Nanobody variants against an Asp23/Gls24 family protein

The target is an Asp23/Gls24 family envelope stress response protein from Actinomycetes: MSADSGAQDRAEQIAAAVCSLPGVAGLHGGMFGEVGTYLPGRRVVGVRIGESRVAVHVSLVLDAPVLDTAAAVRTAAQQVVALPVDVTVEDIVPESFS

The starting nanobody, numbered sequentially along its chain: EVQLVESGGGLVQPGGSLRLSCAASGFPFSLHHMGWFRQAPGQEREFVALIIKSGWNTDYSDSAKGRFTISRDNAKNTVYLQMNSLKPEDTGVYFCAATLAAPGPRRPETYAYWGQGTQVTVSS

Computed backbone of the complex, before any changes:
């Protein structure tokens, strides 16, 4: 395996992995925009990596199976960081976002 | 390194047209919704247009609807803004931006990556 590493932060890796899943419309920053990770010159909405756990807040598409999709989000985030993951479904949005 | 580089701005007479381009690199472009924002001196950055990651759907501000067209080419990691029937009030710095957020991609704080902007001036 090559020693090369990508330039992306773990929060960005989680965000990309989650948003590639069927049924996920995108990330959600919480009611007041409070959920996210601030990086130099940028912000990752909807992902917060704490000392002992990770929070991921998402919007799902209207016809997504909510519980199954949330479980897939949790699993995808756990593949990036080996920590407990709390998934919050903040919104259900029209299929046009999928 | 994440980069969004806008080009295509310039000076144009009222009624004229410009096509802005935004070349993206350093992030998974095809997963991101892309937007254009603009800022006039002394004003807050305002939403102009949005295209979702699939390209299937777009959204426009009231001032842009009917005159501007956003499009994207995922093979070239590029988003475009075709601006027709330009008016002096369209003058400002135009920024390209990228987000994974949904819904609410009209708000600047939901966008993770931003370009440096390109100046558009509509004047006789």
């Amino acid at each position: 395996m090559s020693a090369d590493s990508g330039a992306q932060d773990r929060a960005e890796q989680i965000a990309a992995a989650v948003c590639s899943l069927p049924g996920v419309a995108g990330l959600h920053g919480g009611m007041f925009g409070e959920v996210g990770t601030y990086l130099p010159g940028r912000r990752v909405v909807g992902v917060r990596i704490g000392e002992s756990r990770v929070a991921v807040h998402v919007s799902l598409v209207l016809d997504a199976p909510v519980l199954d999709t949330a479980a897939a989000v949790r699993t995808a985030a756990q593949q990036v960081v080996a920590l407990p993951v709390d998934v919050t479904v903040e919104d259900i949005v029209p299929e046009s976002f999928s | 390194e994440v980069q969004l580089v806008e080009s295509g701005g310039g000076l144009v007479q009222p009624g004229g047209s410009l096509r802005l381009s935004c070349a993206a690199s350093g992030f998974p472009f095809s997963l991101h919704h892309m937007g254009w924002f603009r800022q006039a001196p002394g004003q807050e950055r305002e939403f102009v247009a949005l295209i979702i990651k699939s390209g299937w759907n777009t959204d426009y501000s009231d001032s842009a609807k009917g005159r501007f067209t956003i499009s994207r080419d995922n093979a070239k990691n590029t988003v475009y803004l075709q601006m027709n029937s330009l008016k002096p009030e369209d003058t400002g710095v135009y920024f390209c931006a990228a987000t994974l957020a949904a819904p609410g991609p009209r708000r600047p704080e939901t966008y993770a990556y931003w370009g440096q902007g390109t100046q558009v001036t509509v004047s006789s």

All structures and binding outcomes here are computed, and none has been checked by experiment.

Q: The starting design is our incumbent. Its N57 in CDR2 rests on target S96. In CDR3, A102 touches target A25 and F97 and makes backbone hydrogen bonds to L27 and S59, while P103 lies against target D91 and V93. Do N57H, A102Y and P103G weaken the interaction?

A: Yes, the predicted interaction is far weaker. No reliable pose emerges, so contacts cannot tell us which edit is responsible.

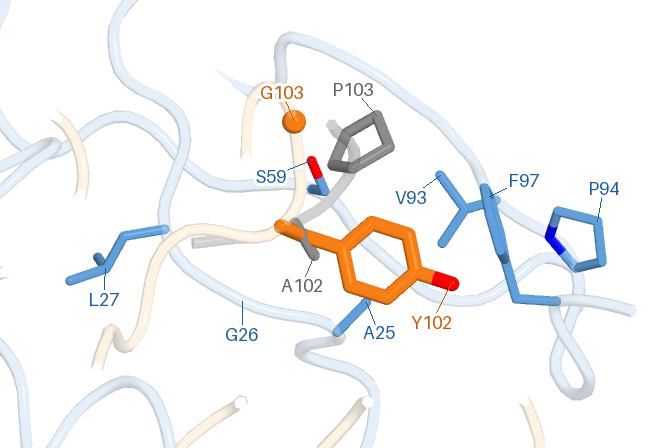
A102Y and P103G near target A25, L27 and V93, with old side chains gray, new ones orange and target residues blue. Here and below, any dashes link polar atoms that lie close in one sampled model; the discussion ignores those that don't recur across predictions.

Q: Binder Y113 in CDR3 hydrogen-bonds to target E12 and leans on R42. Does Y113H improve binding?

A: No, it is predicted to be roughly neutral, and the incumbent stays. Histidine only grazes target R42, which suggests that the tyrosine's contacts contribute little.

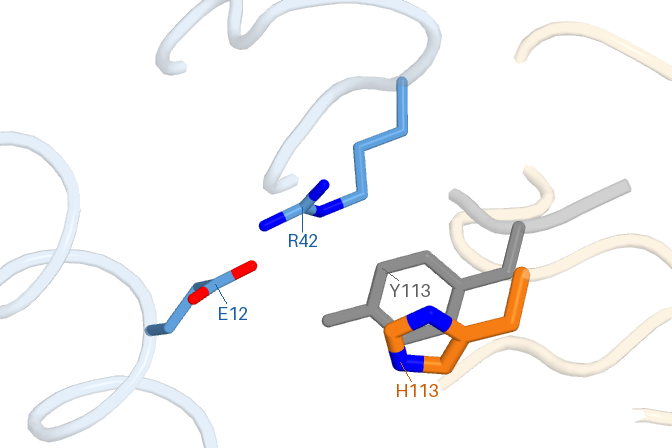
Y113H beside target E12 and R42.

Q: Binder L31 in CDR1 sits on target A16 and S20, N57 on target S96, and P103 on target D91 and V93. Is the variant with L31G, N57D and P103L worse than the incumbent?

A: Yes, its predicted binding is far worse. It cannot be placed reliably on the target, leaving the cause unresolved.

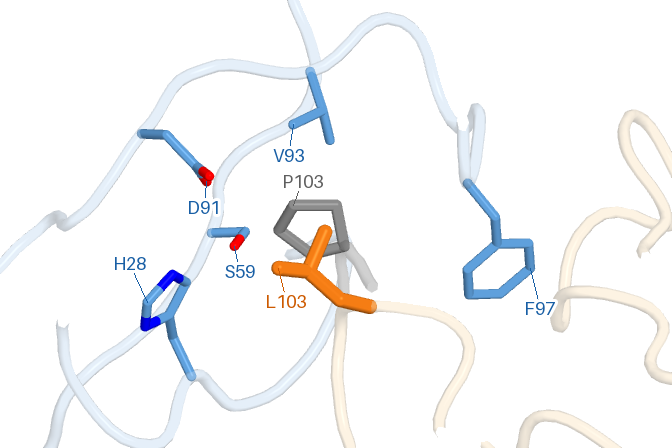
P103L near target H28, D91 and V93.

Q: Binder W56 in CDR2 has no lasting contact with the target. Does W56G disrupt association?

A: No, predicted association is promoted, and this variant becomes the incumbent. Contacts do not explain why: glycine makes no steady contact either, and binder A102 loses touch with target F97. Perhaps glycine lets the loop bend more comfortably.

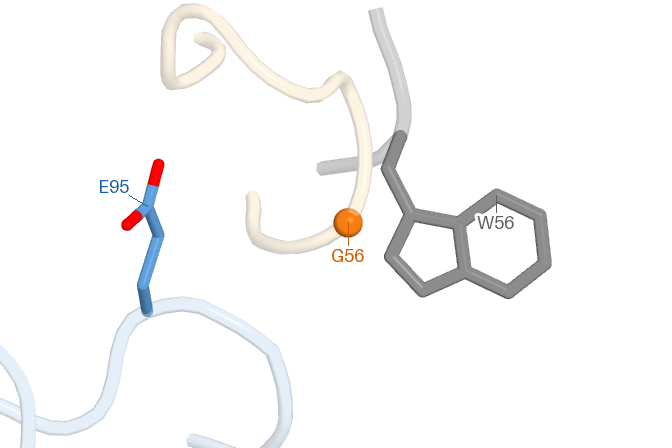
W56G with target E95.

Q: Binder S54 and N57, both in CDR2, now only brush target E95. Do S54T and N57G weaken the interaction?

A: No, the modelled interaction tightens, and both edits are kept. T54 still brushes target E95, while G57 skims target S96 and S98. Such faint contacts explain little, though added loop freedom may help.

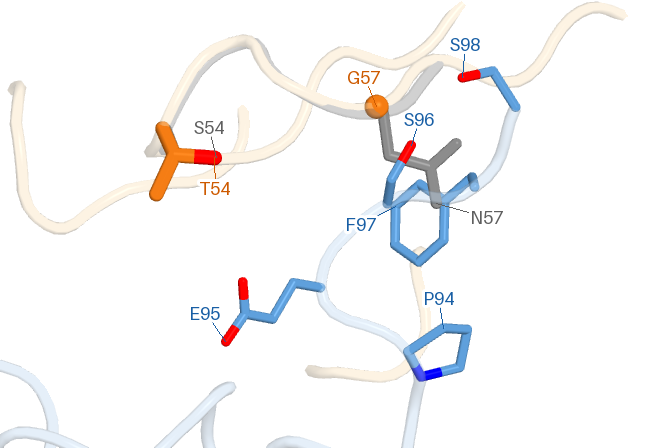
N57G and S54T near target E95, S96 and S98.

Q: Binder T58 in CDR2 grazes target S98, and P103 rests on target V93. Do T58D and P103Q improve binding?

A: No, they make predicted binding worse. D58 holds no contact, and Q103 lies against target H28 instead. Binder P105 reaches target F97, but A102 loses its hydrogen bond to target S59. Proline's rigid ring may have been holding its neighbour in place.

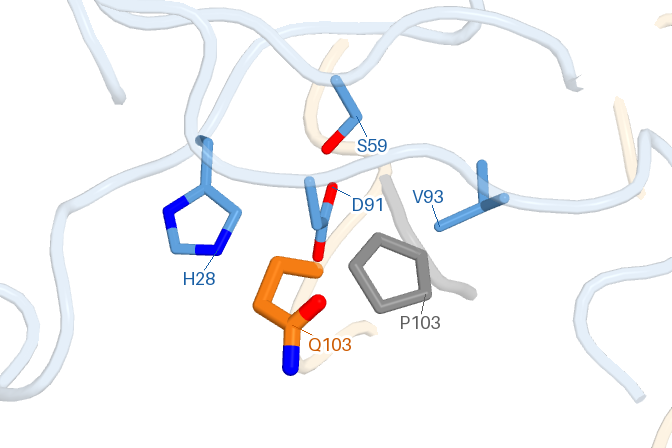
P103Q among target H28, S59, D91 and V93.

Q: Binder H33 in CDR1 hydrogen-bonds to the backbone of target A25. Binder A102 lies on target A25 and G26, bonded to L27 and S59. Is the variant with H33L and A102M worse than the incumbent?

A: Yes, it is predicted to be worse. M102 keeps alanine's contacts and adds target V93 and F97, but L33 holds nothing, and binder P103 comes off V93. Leucine's side chain cannot hydrogen-bond, and methionine may crowd the proline; either could account for the loss.

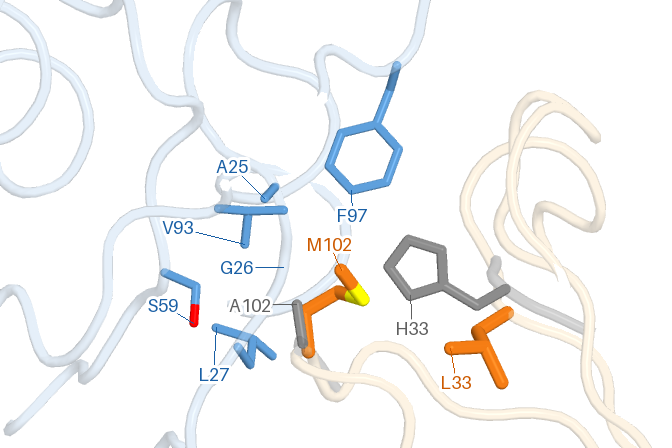
A102M and H33L near target A25, V93 and F97.

Q: Binder G56 skims target S96. In CDR3, L100 nestles against target A15, C19 and L27, pairing backbones with L27. Do G56V and L100P disrupt association?

A: Yes, predicted association is severely disrupted, with no dependable pose. Proline lacks a backbone NH and restricts the chain, so it plausibly spoils that pairing, although valine could also strain CDR2.

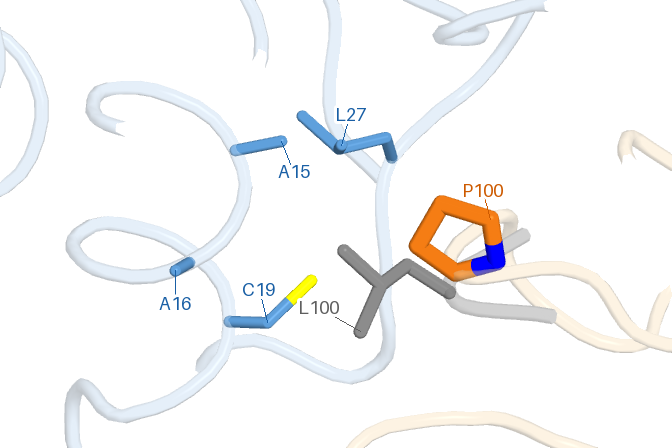
L100P beside target A15, C19 and L27.

Q: Return to binder Y113, which touches target E12 and R42. Does Y113D weaken the interaction?

A: No, the computed interaction is essentially unaffected, and tyrosine stays. Aspartate forms a salt bridge with target R42 and gives up the bond to E12. As with histidine, the exchange seems to matter little here.

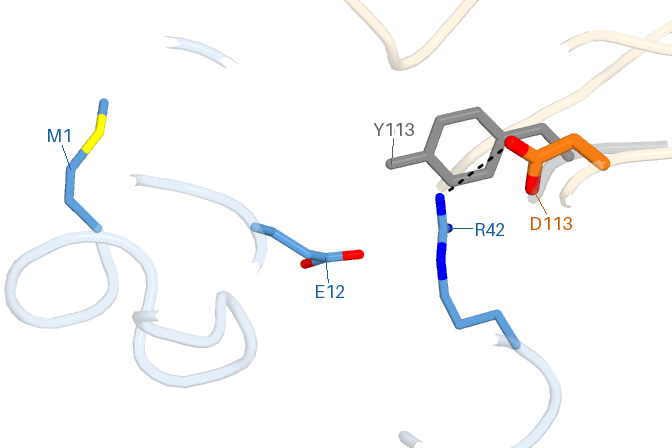
Y113D with target E12 and R42.

Q: Binder L31 rests on A16 and S20 of a target helix. Does L31I improve binding?

A: Yes, predicted binding improves, and the edit joins the incumbent. Isoleucine touches target A16 and C19. It is the same size as leucine but branches nearer the backbone, a shape that probably fits this largely nonpolar patch better.

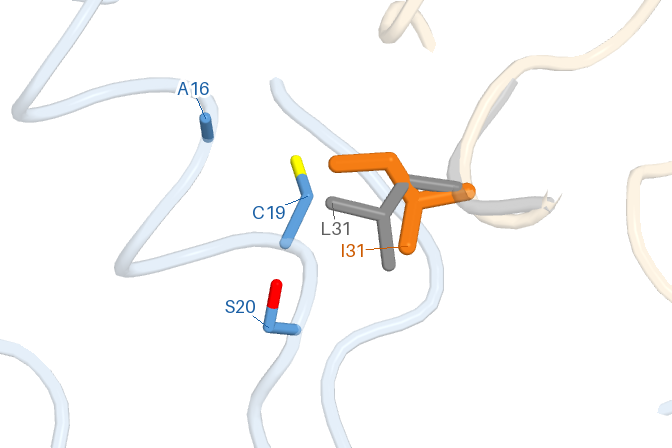
L31I against target A16, C19 and S20.

Q: Binder A102 touches target A25, G26 and F97 and bonds to L27 and S59, while P103 sits on target V93. Is the variant with A102H and P103V worse than the incumbent?

A: Yes, it is predicted to be far worse. H102 presses on target S59 and V93 but loses the hydrogen bond to S59. V103 shifts to target H28, and binder L50 meets target F97. The bulkier pair may unseat the loop despite these new contacts.

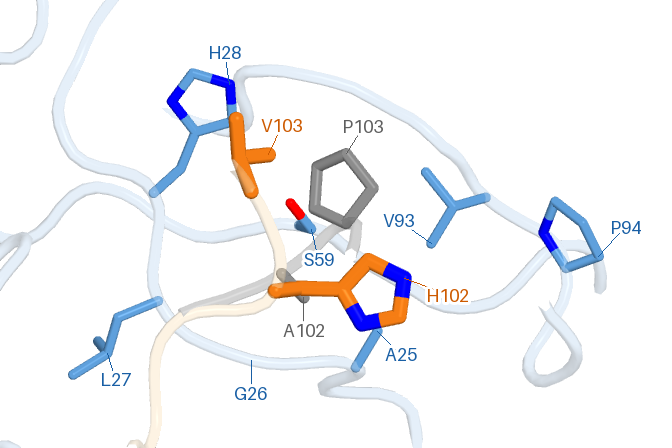
A102H and P103V near target H28, S59 and V93.

Q: In CDR2, binder L50 has no steady partner, while K53 hydrogen-bonds to the backbone of target C19 and V24. Do L50Q and K53Y disrupt association?

A: Yes, modelled association suffers greatly. Y53 merely grazes target V24 and A25, and binder P103 leaves target V93. Binder Q50 and D59 gain target F97, and I52 gains target E95. These gains probably cannot replace lysine's amino group, which is well suited to backbone carbonyls.

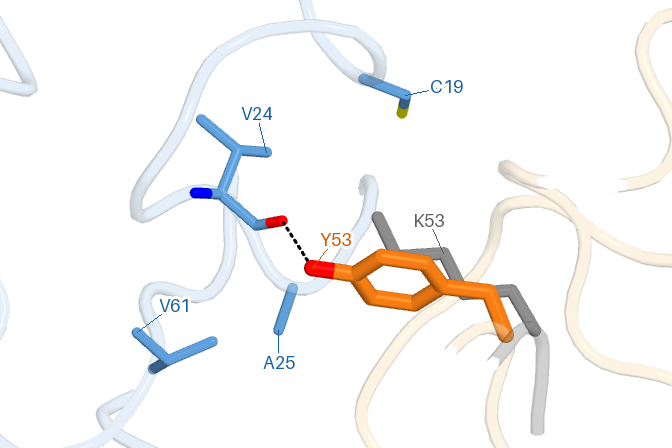
K53Y beside target C19, V24 and A25.

Q: Binder I52 in CDR2 lies on target S96 and F97, and G57 brushes S96. Do I52T and G57A improve binding?

A: No, the prediction is roughly neutral, and neither is kept. Binder T52 and A57 hydrogen-bond to the backbone of target S96, while binder K53 and T54 engage target S98. The new bonds may only repay the cost of displacing water.

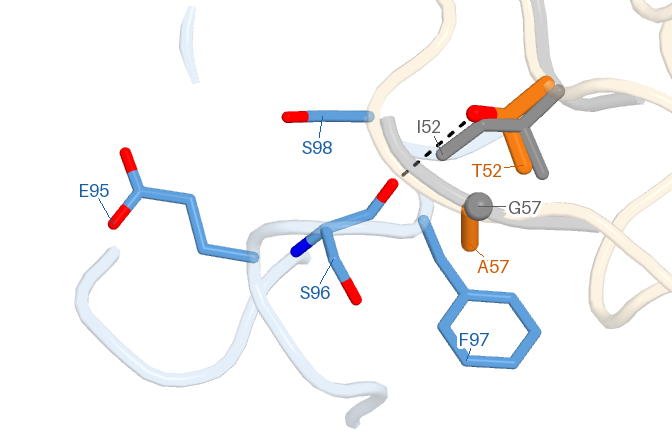
I52T and G57A near target S96, F97 and S98.

Q: In CDR1, binder P28 grazes target A16, and I31 touches target A16 and C19. Binder Y113 still meets target E12 and R42. Is the variant with P28A, I31V and Y113V worse than the incumbent?

A: Yes, its expected binding is worse. A28 still grazes target A16, V31 trades A16 for target S20, and V113 holds no contact. Since position 113 tolerates other edits, the CDR1 changes are plausible causes, but neither is isolated.

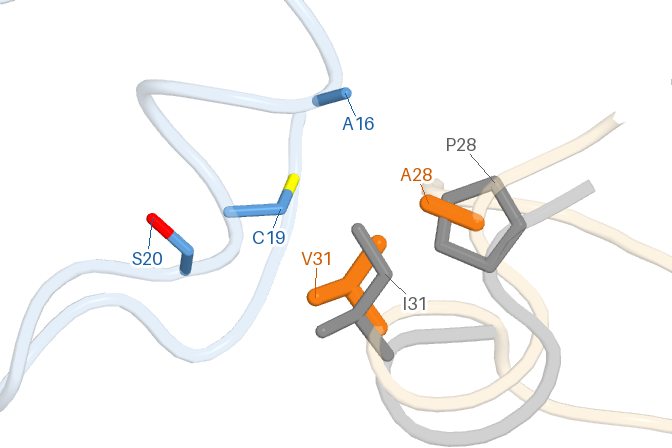
I31V and P28A beside target A16, C19 and S20.

Q: In CDR3, binder P103 rests on target V93, and T110 skims target V45. Do P103I and T110L disrupt association?

A: Yes, predicted association falls sharply. L110 still only skims target V45, but I103 moves to target H28 and D91, and binder A102 loses its bond to target S59. Again, proline appears to set the loop's shape.

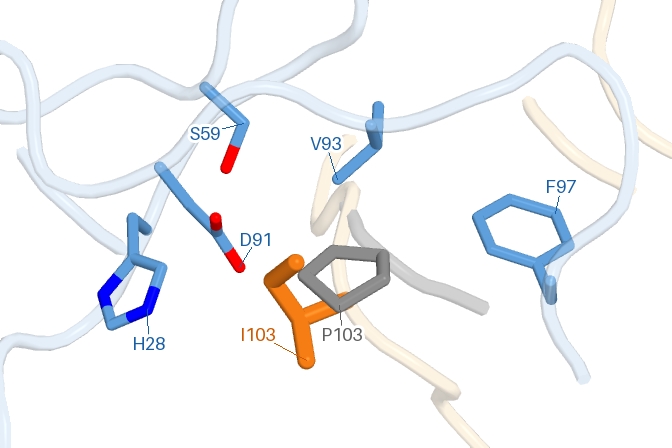
P103I among target H28, S59, D91 and V93.

Q: Binder I52 touches target S96 and F97, while T54 in CDR2 and P105 in CDR3 have no steady partners. Do I52T, T54S and P105L weaken the interaction?

A: No, the predicted interaction tightens, and all three are kept. T52 adds a hydrogen bond to the backbone of target S96, S54 bonds to that of target S98, and L105 settles on target F97. Binder K53 also reaches S98, while A102 leaves target G26 and Y113 releases target E12 and R42. Similar CDR2 bonds arise in the neutral I52T and G57A trial, so leucine against the aromatic ring is an appealing explanation, though untested alone.

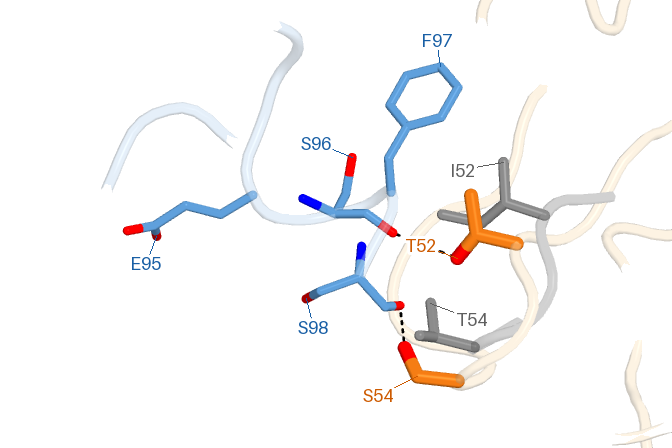
I52T and T54S near target S96, F97 and S98.

The best design overall, predicted to bind far better than the start, carries L31I, I52T, W56G, N57G and P105L, with position 54 back at serine: EVQLVESGGGLVQPGGSLRLSCAASGFPFSIHHMGWFRQAPGQEREFVALITKSGGGTDYSDSAKGRFTISRDNAKNTVYLQMNSLKPEDTGVYFCAATLAAPGLRRPETYAYWGQGTQVTVSS

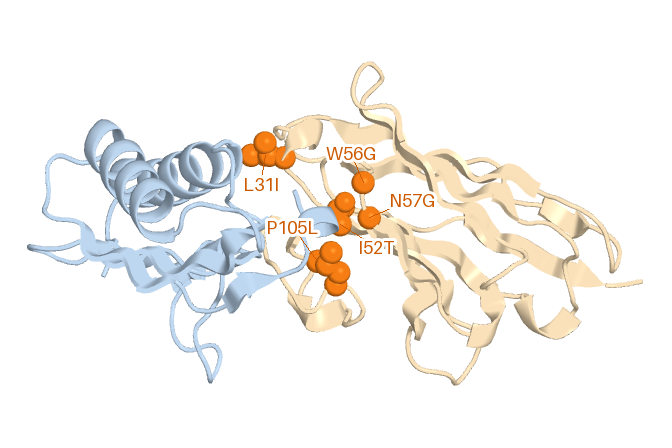
The final complex, with the target pale blue, the binder pale orange and side chains that differ from the start as orange spheres.

What does this target want from a binder? The predictions favor a CDR3 whose backbone bonds to target L27 and S59, with a nonpolar L100, a small A102 and a rigid P103. Every trial replacing one of these fares worse, though always alongside other edits. They also favor binder I31 on the target helix, L105 on target F97, and hydrogen-bonding side chains at H33 and K53 for the target backbone at C19, V24 and A25.

In CDR2, the favored design has glycines at 56 and 57, with small polar T52 and S54 along the target's tail from S96 to S98. Binder position 113 appears tolerant. The predictions argue against proline at 100, bulk at 102, and giving up P103 or K53, even when new contacts appear in exchange.